The target was a DUF86 domain-containing protein from Planctomycetota, with the sequence: MPREGSPDRDRIRVQHMLDAARDVMGFVSERTRADLDSDAMLVRAVSHAILEIGEAAARTTDAGRARASHLPWGQIVGMRNVLVHVYWAVDRDRLWRTATEDVPVLVSLLEDATRDWPLEESGPSE

The starting binder was a 113-residue nanobody (VHH), with the sequence: DVQLQASGGGSVQAGGSLRLSCVASQNIVSKYVMGWYRQVPGSQRERVALIWGTGTEYAGSVEGRFTISRDNAKNSIYLQMNNLKPEDSAVYYCRAWGGGDYWGQGTQVTVSS

Modelled complex:
């Protein structure tokens, strides 16, 4: 069995980051900044997906980060810092900018990284 | 297509300072991940500093001595390098990526003891 913090799990963590980033794009699709003021479910969904991105990045080991070394790992981990005040919501402008400006760039970066790092499940497959 | 032009390299004595500049041909500095990398002959490029969104990141060997910054109006990023050491000698490259992946030409930094 793999040891704690196994690099074998890092590709799965990167896939989780990509899936959550794509969710954010879907949640804000056809929305406006004002929707964050009137739709608490939207705020929670976007916030949770951003937390998932940062948490998965934080758990990615040095070996996995070296394998996808072009990603801005520290900044991805730090993306969750936008959430410091979300429930008591002084910084919904930052949340909106993160979701609509930063996350689409992150999706492109993660798609590039995963294209060169195929997901292996239980043996050879293509 | 995006072109990046790095400048500001040169020779300095140890303890000195230099400021590198990188100008992009298109308005991408505010959106893309922007960074500085360096390479000595026979080694891979190593990341020195990044700026993306509201945050910055530095390699441990330069933290506290180097500062990355950007000027969105001039479509440029900068690397202020203080207290330079001989091990900082390298060719420095700027990079932008986010919807494409672009590298500037290198600029040589040489630090003599």
């Amino acid at each position: 069995m793999p040891r704690e913090g196994s690099p074998d799990r890092d590709r799965i963590r990167v896939q989780h980051m990509l899936d959550a980033a794509r969710d954010v794009m879907g949640f804000v699709s056809e929305r406006t900044r004002a929707d964050l003021d009137s739709d608490a479910m939207l705020v929670r969904a976007v916030s949770h997906a951003i937390l998932e991105i940062g948490e998965a990045a934080a758990r990615t080991t040095d070996a996995g980060r070296a394998r996808a070394s072009h990603l801005p790992w520290g900044q991805i981990v730090g993306m969750r810092n936008v959430l410091v005040h979300v429930y008591w919501a002084v910084d919904r402008d930052r949340l909106w900018r993160t979701a609509t400006e930063d996350v689409p760039v992150l999706v492109s970066l993660l798609e590039d990284a995963t294209r060169d790092w195929p997901l292996e499940e239980s043996g050879p497959s293509e | 297509d995006v072109q990046l032009q790095a400048s500001g390299g040169g020779s300095v004595q140890a303890g000195g300072s230099l400021r590198l500049s990188c100008v992009a041909s298109q308005n991408i500095v505010s959106k893309y991940v922007m960074g500085w990398y360096r390479q000595v002959p026979g080694s891979q490029r190593e990341r020195v500093a990044l700026i993306w969104g509201t945050g910055t990141e530095y390699a441990g060997s330069v933290e506290g001595r180097f500062t990355i910054s950007r000027d969105n109006a001039k479509n440029s990023i900068y690397l202020q390098m203080n207290n330079l050491k001989p091990e900082d000698s390298a060719v420095y490259y700027c990079r932008a990526w986010g919807g494409g992946d672009y590298w500037g030409q290198g600029t040589q930094v040489t630090v003599s003891s």

The target site comprised a loop (Ser69, His70, Leu71, Pro72) and helical residues from Trp73 to Met79 and from Asp102 to Leu109. Numbering is sequential along each chain and follows no antibody scheme. All structures and binding outcomes were model predictions, and experiments might show something different.

In the starting binder, Trp52 of CDR2 lay against target Pro72, Gln75, Met79, Asp102, Val105 and Leu106. Binder Val33 (CDR1) and Leu50 (CDR2) also met the proline, and Trp97 (CDR3) rested on target His70 and Leu109. The target backbone formed hydrogen bonds with binder Arg47 (framework) at Ser69 and Leu71, with binder Trp97 at His70, and with binder Glu57 (CDR2) at Gly74. This design served as the initial lead, and each mutant was made from and compared with the current lead.

Mutant 1 combined Thr54→Ser, Glu57→Ser and Arg95→Ser and was far less likely to bind, by the model. Binder Thr54 had only grazed target Arg94, whereas Glu57 had hydrogen-bonded to target Gly74 and Arg95 to target His70. The mutant could not be placed reliably on the target. Serine was probably too short to preserve those bonds, although the replacements were not tested separately.

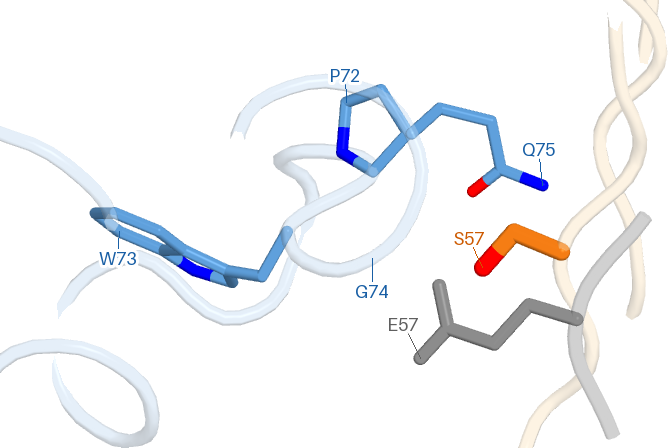
Binder Glu57→Ser is shown with target Pro72, Trp73, Gly74 and Gln75, with the old side chain in gray, the new one in orange and target residues in blue. Only one of the repeated predictions is pictured each time, with dashes for its possible hydrogen bonds; the description keeps to bonds found in a majority of the models.

Mutant 2, with Leu50→Met, Trp52→Leu and Thr56→Ser in CDR2, came out ahead in the prediction. Met50 still lay against target Pro72, and Ser56 remained at the edge of target Gln75. The smaller Leu52 kept only target Pro72 and Val105 from the tryptophan's footprint. Elsewhere, binder Val33 reached target Leu109, Glu57 settled against target Gln75, and the Gly99 backbone hydrogen-bonded to target Asp112. These gains may have offset the lost aromatic surface. The mutant became the current lead.

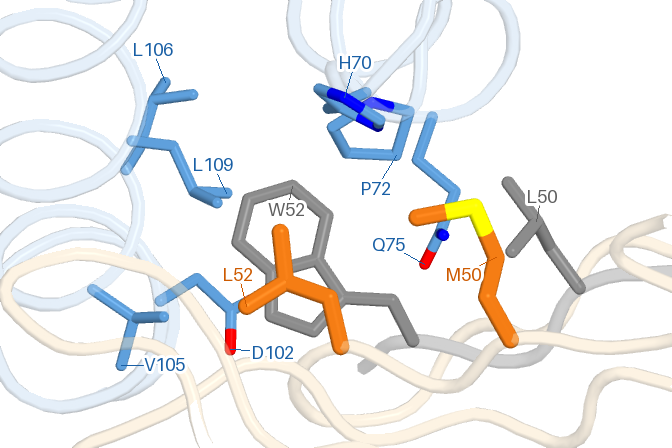
Binder Trp52→Leu and Leu50→Met are shown with target His70, Pro72, Gln75, Asp102, Val105, Leu106 and Leu109.

In mutant 3, Ser30→Thr, Val33→Ser, Gly55→Ala and Arg95→Phe were predicted to weaken binding greatly. In the lead, Val33 had contacted target Leu109 and the Gly55 backbone had hydrogen-bonded to target Gln75, while the other two positions were peripheral. No dependable complex emerged. Placing a polar serine beside a leucine was one plausible cost among the four changes.

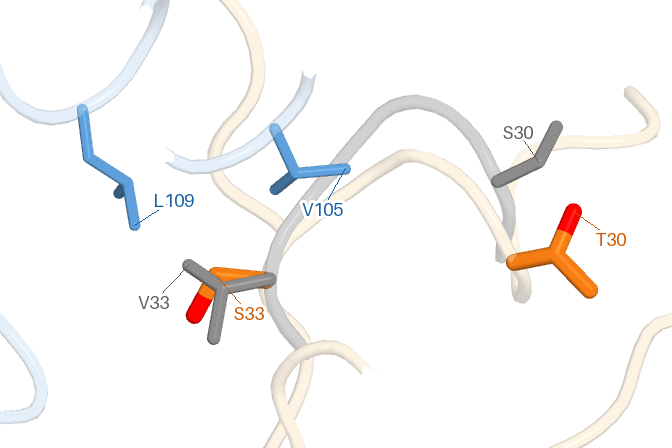
Binder Val33→Ser and Ser30→Thr are overlaid on the lead's pose, beside target Val105 and Leu109.

Mutant 4 carried Gly100→Leu alone and fell far behind in the prediction. This CDR3 glycine had made only glancing contact with target Asp112, and the mutant had no well-defined binding position. Lost contacts did not explain the result. Glycine permits backbone angles that leucine disfavors, so the loop's shape may have depended on it.

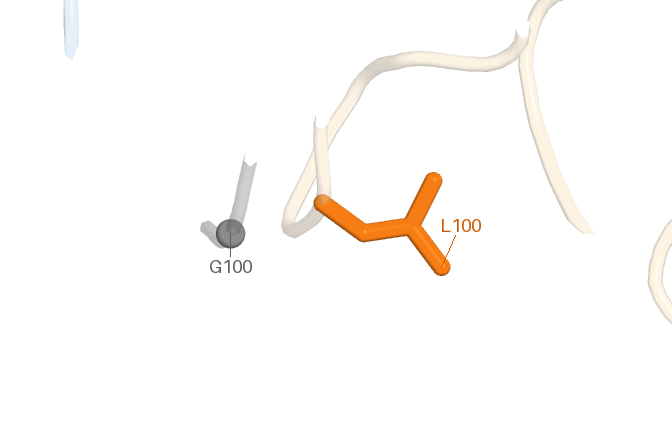
Binder Gly100→Leu is shown with no target residue near enough to be drawn.

Gly53→Ser made mutant 5 much less likely to bind, by the model. Gly53, next to residue 52 in CDR2, had just brushed target Asp102, and the serine variant could not be positioned with confidence. So large an effect from so small a side chain suggested a change in the loop's preferred conformation.

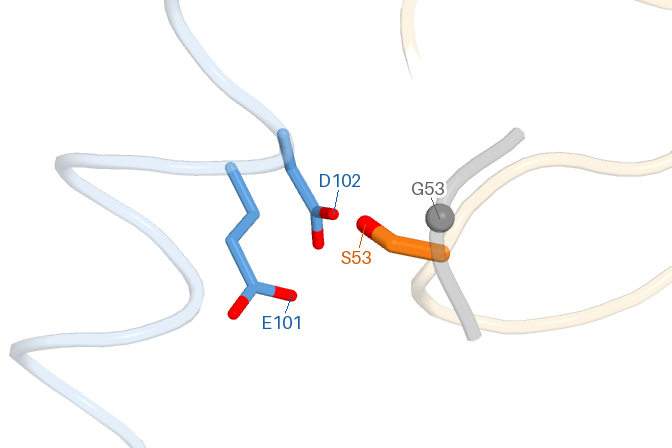
Binder Gly53→Ser is overlaid on the lead's pose, near target Glu101 and Asp102.

Mutant 6 introduced Tyr32→Asn, Leu52→Trp, Thr54→Ser and Ser56→Thr, which together were predicted to strengthen binding. Where leucine had reached target Pro72 and Val105, the restored Trp52 spread across target Pro72, Gln75, Ile76, Met79, Asp102 and Leu106. A broad indole ring suits such a largely nonpolar patch, but it could not be credited alone. Binder Asn32, Ser54 and Thr56 lightly touched target Val105, Arg94 and Gln75, respectively. Binder Glu57 lost its contact with target Pro72 and its bond to the Gln75 backbone, and Gly99 lost its bond to target Asp112. This became the current lead, differing from the start by Asn32, Met50 and Ser54.

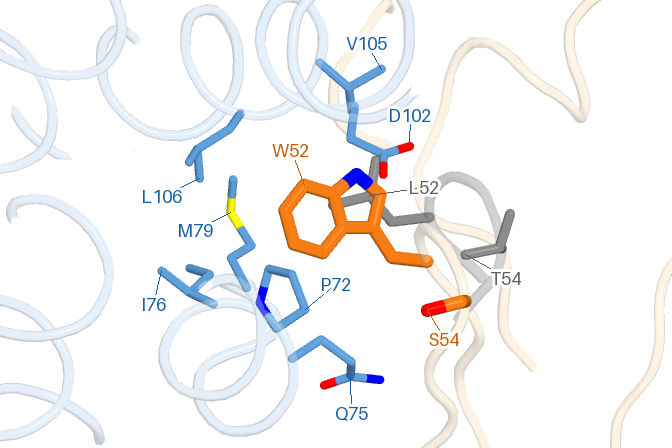
Binder Leu52→Trp and Thr54→Ser are shown with target Pro72, Gln75, Ile76, Met79, Asp102, Val105 and Leu106.

With Ser30→Asp, Val33→Ala and Gly98→Ala, mutant 7 came out far behind in the prediction. Residue 30 had no lasting target contact in either form, and residue 33 shifted from target Pro72 to Leu109. Ala98 lost the glycine's light contact with target Val105, Ser108 and Leu109, and neighboring binder Trp97 no longer bonded to the target His70 backbone. Binder Arg47 and Ser54 gained hydrogen bonds to target His70 and Asp102, respectively, and Trp52 reached target Val105, but these apparently did not make up for the losses.

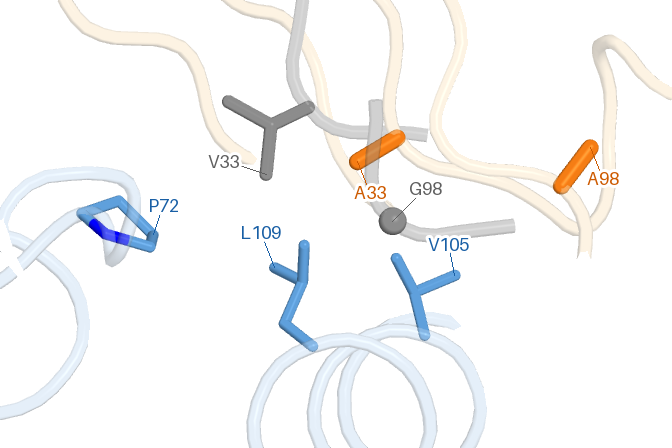
Binder Val33→Ala and Gly98→Ala are shown with target Pro72, Val105 and Leu109.

Mutant 8, bearing Asn32→His, Met50→Trp and Gly53→Arg, was less likely to bind, by the model. His32 stayed marginal to target Val105, Trp50 extended from target Pro72 onto His70 and Leu71, and Arg53 lay against target Glu101 and Asp102, forming a salt bridge with the former. Binder Trp52 and Trp97 also gained packing. The richer contacts did not explain the outcome, though the bulky side chains may have carried costs in strain or desolvation.

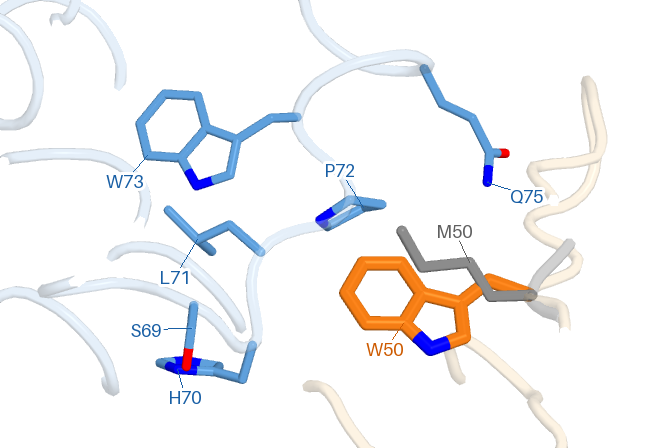
Binder Met50→Trp is shown with target Ser69, His70, Leu71, Pro72, Trp73 and Gln75.

In mutant 9, Gly55→Tyr was predicted to weaken binding sharply. The glycine had only skimmed target Gln75, whereas the ring lay on both Gln75 and Met79. Binder Met50 also reached target Gln75, and Trp52 bonded to the target Asp102 backbone, but Arg47 lost its hydrogen bond to target Ser69. The added bulk may have distorted CDR2 or tilted the binder away from the target loop.

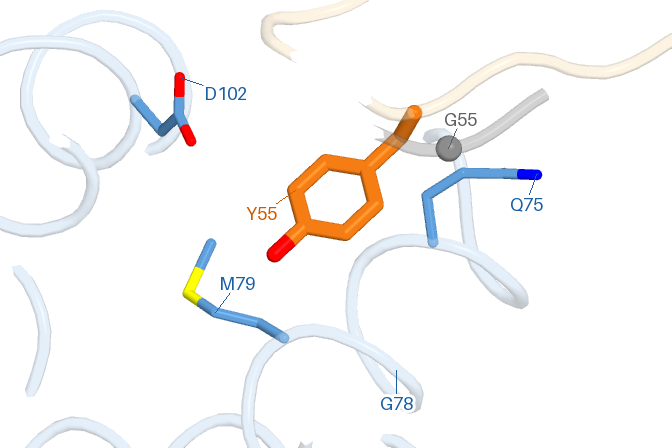
Binder Gly55→Tyr is shown with target Gln75, Gly78, Met79 and Asp102.

Asn32→Ile put mutant 10 behind in the prediction. The asparagine's faint contact with target Val105 disappeared, and binder Trp52 exchanged target Ile76 for Val105. Isoleucine thus found no steady nonpolar partner on the target, and its effect was probably indirect, perhaps through the shape of CDR1.

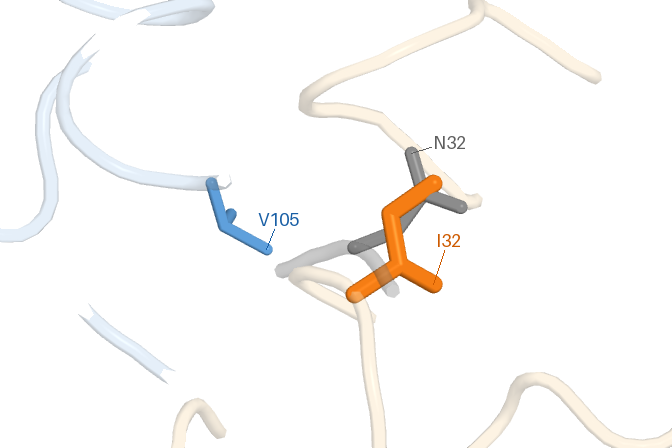
Binder Asn32→Ile is shown with target Val105.

Mutant 11 contained Val33→Met and was far less likely to bind, by the model. The longer side chain kept target Pro72 and added Leu109, while binder Trp52 and Arg95 gained hydrogen bonds to target Asp102 and His70, respectively. As in mutant 9, however, binder Arg47 let go of the target Ser69 backbone. Together with the serine and alanine variants, this suggested that valine's compact, branched shape helped to seat the binder.

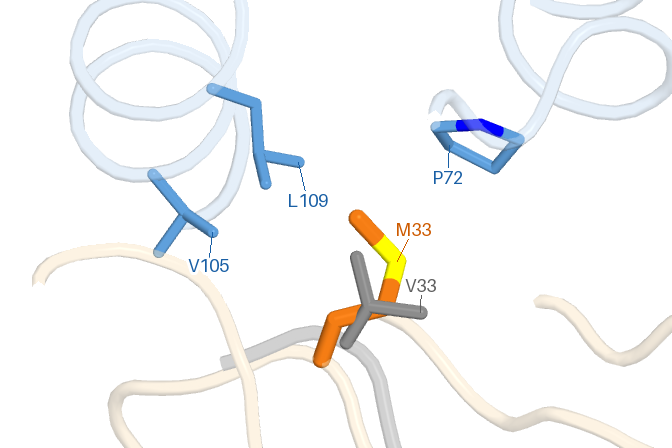
Binder Val33→Met is shown with target Pro72, Val105 and Leu109.

For mutant 12, Gly53→Glu, Thr56→Val and Gly98→Ser were predicted to weaken binding severely. All three original residues had touched the target only lightly, and no reliable arrangement was found for the mutant. Glutamate could have been repelled by target Glu101 and Asp102, and removing two glycines could have altered both CDR2 and CDR3.

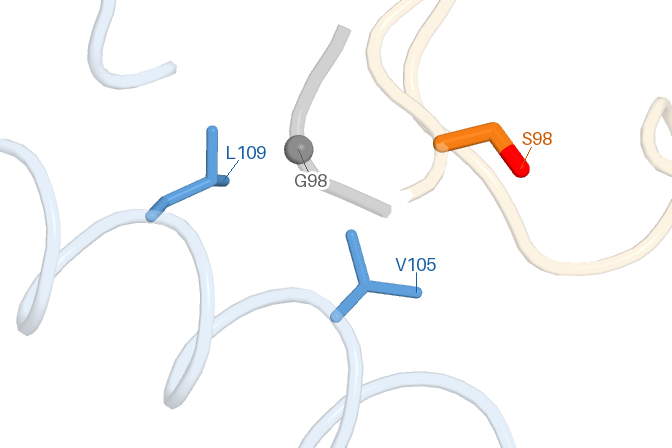
Binder Gly98→Ser is overlaid on the lead's pose, beside target Val105 and Leu109.

Mutant 13, with Thr56→Tyr alone, came out behind in the prediction. Like the threonine, the tyrosine merely grazed target Gln75. The larger ring added no packing, and the contacts offered no explanation for the decline.

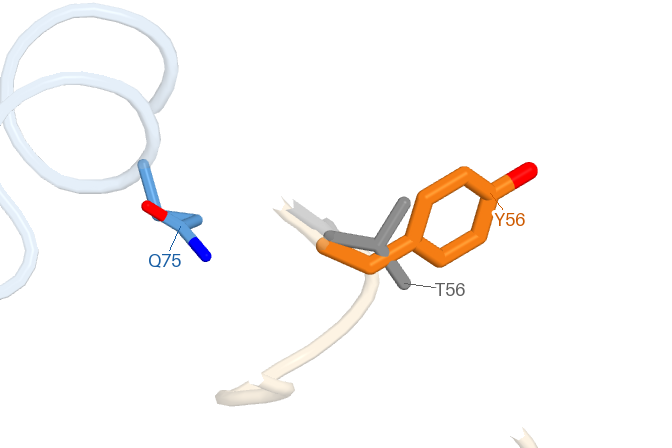
Binder Thr56→Tyr is shown with target Gln75.

Lys31→Gly, Gly53→Glu, Ser54→Thr and Glu57→Lys left mutant 14 much less likely to bind, by the model. Each position had made only slight contact in the lead, with Glu57 bordering target Trp73, Gly74 and Gln75. The mutant's placement was uncertain. Reversing the charge at residue 57 or bringing an acid near target Asp102 might have contributed.

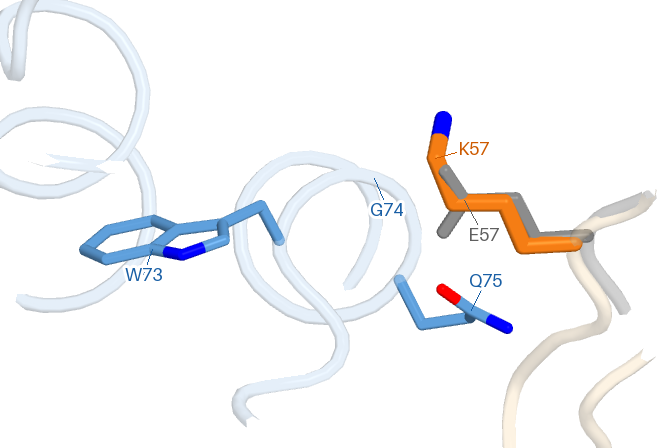
Binder Glu57→Lys is overlaid on the lead's pose, beside target Trp73, Gly74 and Gln75.

Mutant 15 combined Asn32→Tyr, Met50→Leu, Gly55→Arg and Trp97→Phe and finished far behind in the prediction. No convincing complex was obtained. Phenylalanine lacks the indole NH with which Trp97 could bond to the target His70 backbone, and arginine added bulk at residue 55, beside target Gln75. Either could have mattered, and the effects at residue 32, near target Val105, and residue 50, on target Pro72, could not be separated from them.

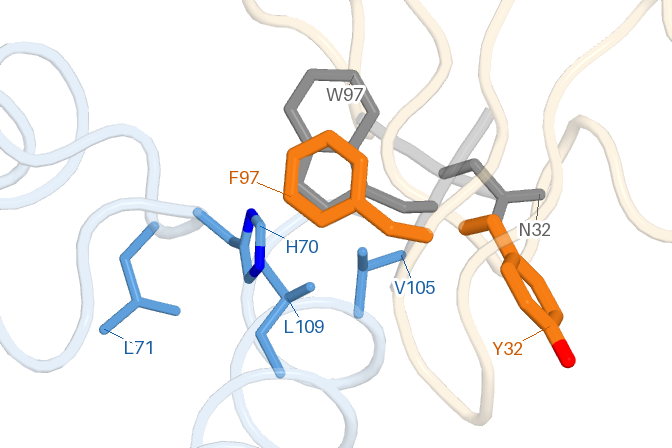
Binder Trp97→Phe and Asn32→Tyr are shown with target His70, Leu71, Val105 and Leu109.

In mutant 16, Met50→Asp, Ser54→Asn, Trp97→Phe and Gly98→Val were predicted to weaken binding greatly. The model did not settle on a bound orientation. Likely liabilities included a charge where Met50 had covered nonpolar target Pro72, loss of the donor to target His70, and a branched side chain where Gly98 had approached the target helix.

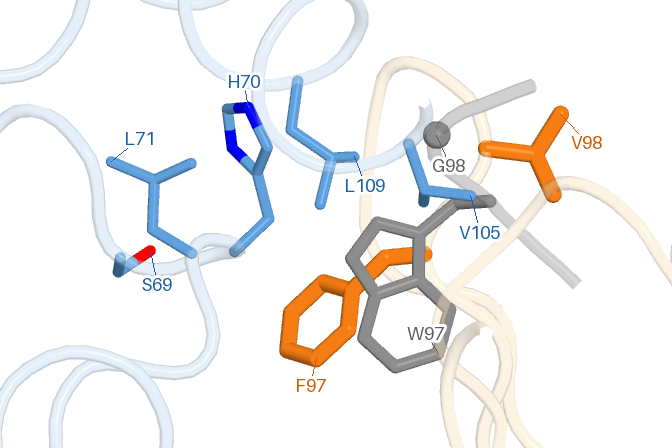
Binder Trp97→Phe and Gly98→Val are shown with target Ser69, His70, Leu71, Val105 and Leu109.

Mutant 17, carrying Lys31→Thr, Met50→Leu, Gly55→Met and Trp97→Thr, was far less likely to bind, by the model. Its contacts could not be assigned with confidence. Threonine was probably too short to replace the bond from Trp97 to target His70. As in mutant 15, however, the glycine near target Gln75 and the methionine on target Pro72 changed at the same time, leaving the cause unresolved.

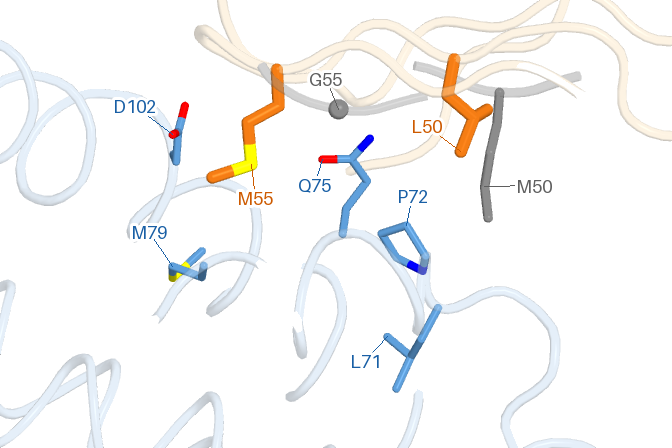
Binder Gly55→Met and Met50→Leu are shown with target Leu71, Pro72, Gln75, Met79 and Asp102.

Mutant 18 carried Met50→Leu alone and came out ahead in the prediction. Leucine retained the contact with target Pro72, and the binder Thr56 backbone gained a hydrogen bond to target Gln75. The less flexible leucine may have seated CDR2 more favorably. The result also suggested that mutants 15 and 17 had suffered from their other replacements, and that mutant 2 had not owed its gain to methionine. This mutant became the current lead.

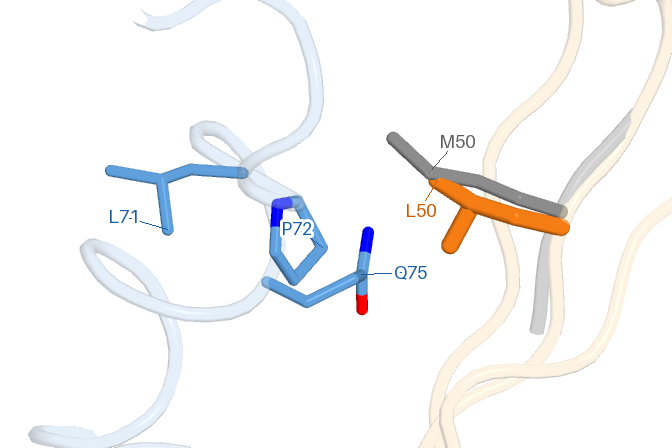
Binder Met50→Leu is shown with target Leu71, Pro72 and Gln75.

Mutant 18 was the best design overall, with the sequence: DVQLQASGGGSVQAGGSLRLSCVASQNIVSKNVMGWYRQVPGSQRERVALIWGSGTEYAGSVEGRFTISRDNAKNSIYLQMNNLKPEDSAVYYCRAWGGGDYWGQGTQVTVSS

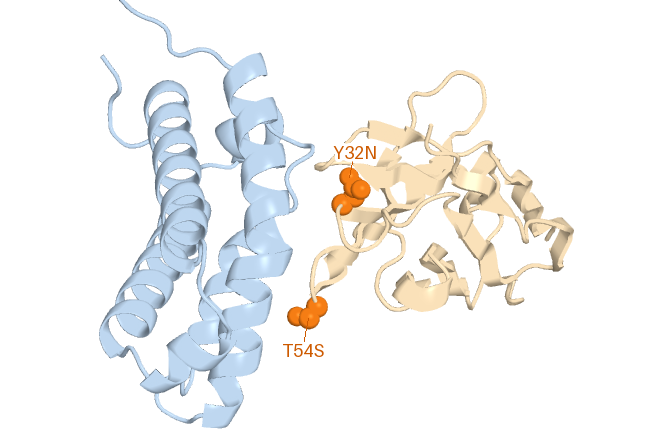
The whole final complex is shown with the target in pale blue, the binder in pale orange and the side chains that differ from the start as orange spheres.

This design came out far ahead of the starting nanobody in the prediction, with moderate confidence in its interface. Because positions 50, 52 and 56 had reverted, only Tyr32→Asn and Thr54→Ser remained. Both lay at the margin of the interface and neither was introduced alone, so their contacts did not explain the gain or show how it was shared.

Overall, the predictions favored a binder that covered the nonpolar patch around target Pro72 and hydrogen-bonded to the exposed backbone nearby. Packing came from a broad tryptophan at binder position 52, although leucine was tolerated in one combination, and from leucine at 50, with valine preferred at 33. The polar anchors were binder Arg47 and Trp97, donors suited to the target Ser69 and His70 backbone, and binder Glu57, an acceptor for the target Gly74 backbone, supported by the bond from the binder Thr56 backbone to target Gln75. Small polar residues were favored at binder positions 32, 54 and 56. The predictions disfavored replacing binder Gly53, Gly55 or Gly100 and, on the evidence of combined replacements only, Glu57, Trp97 or Gly98. They also disfavored larger side chains at 33 and 55, which added contacts while the bond between binder Arg47 and target Ser69 was lost.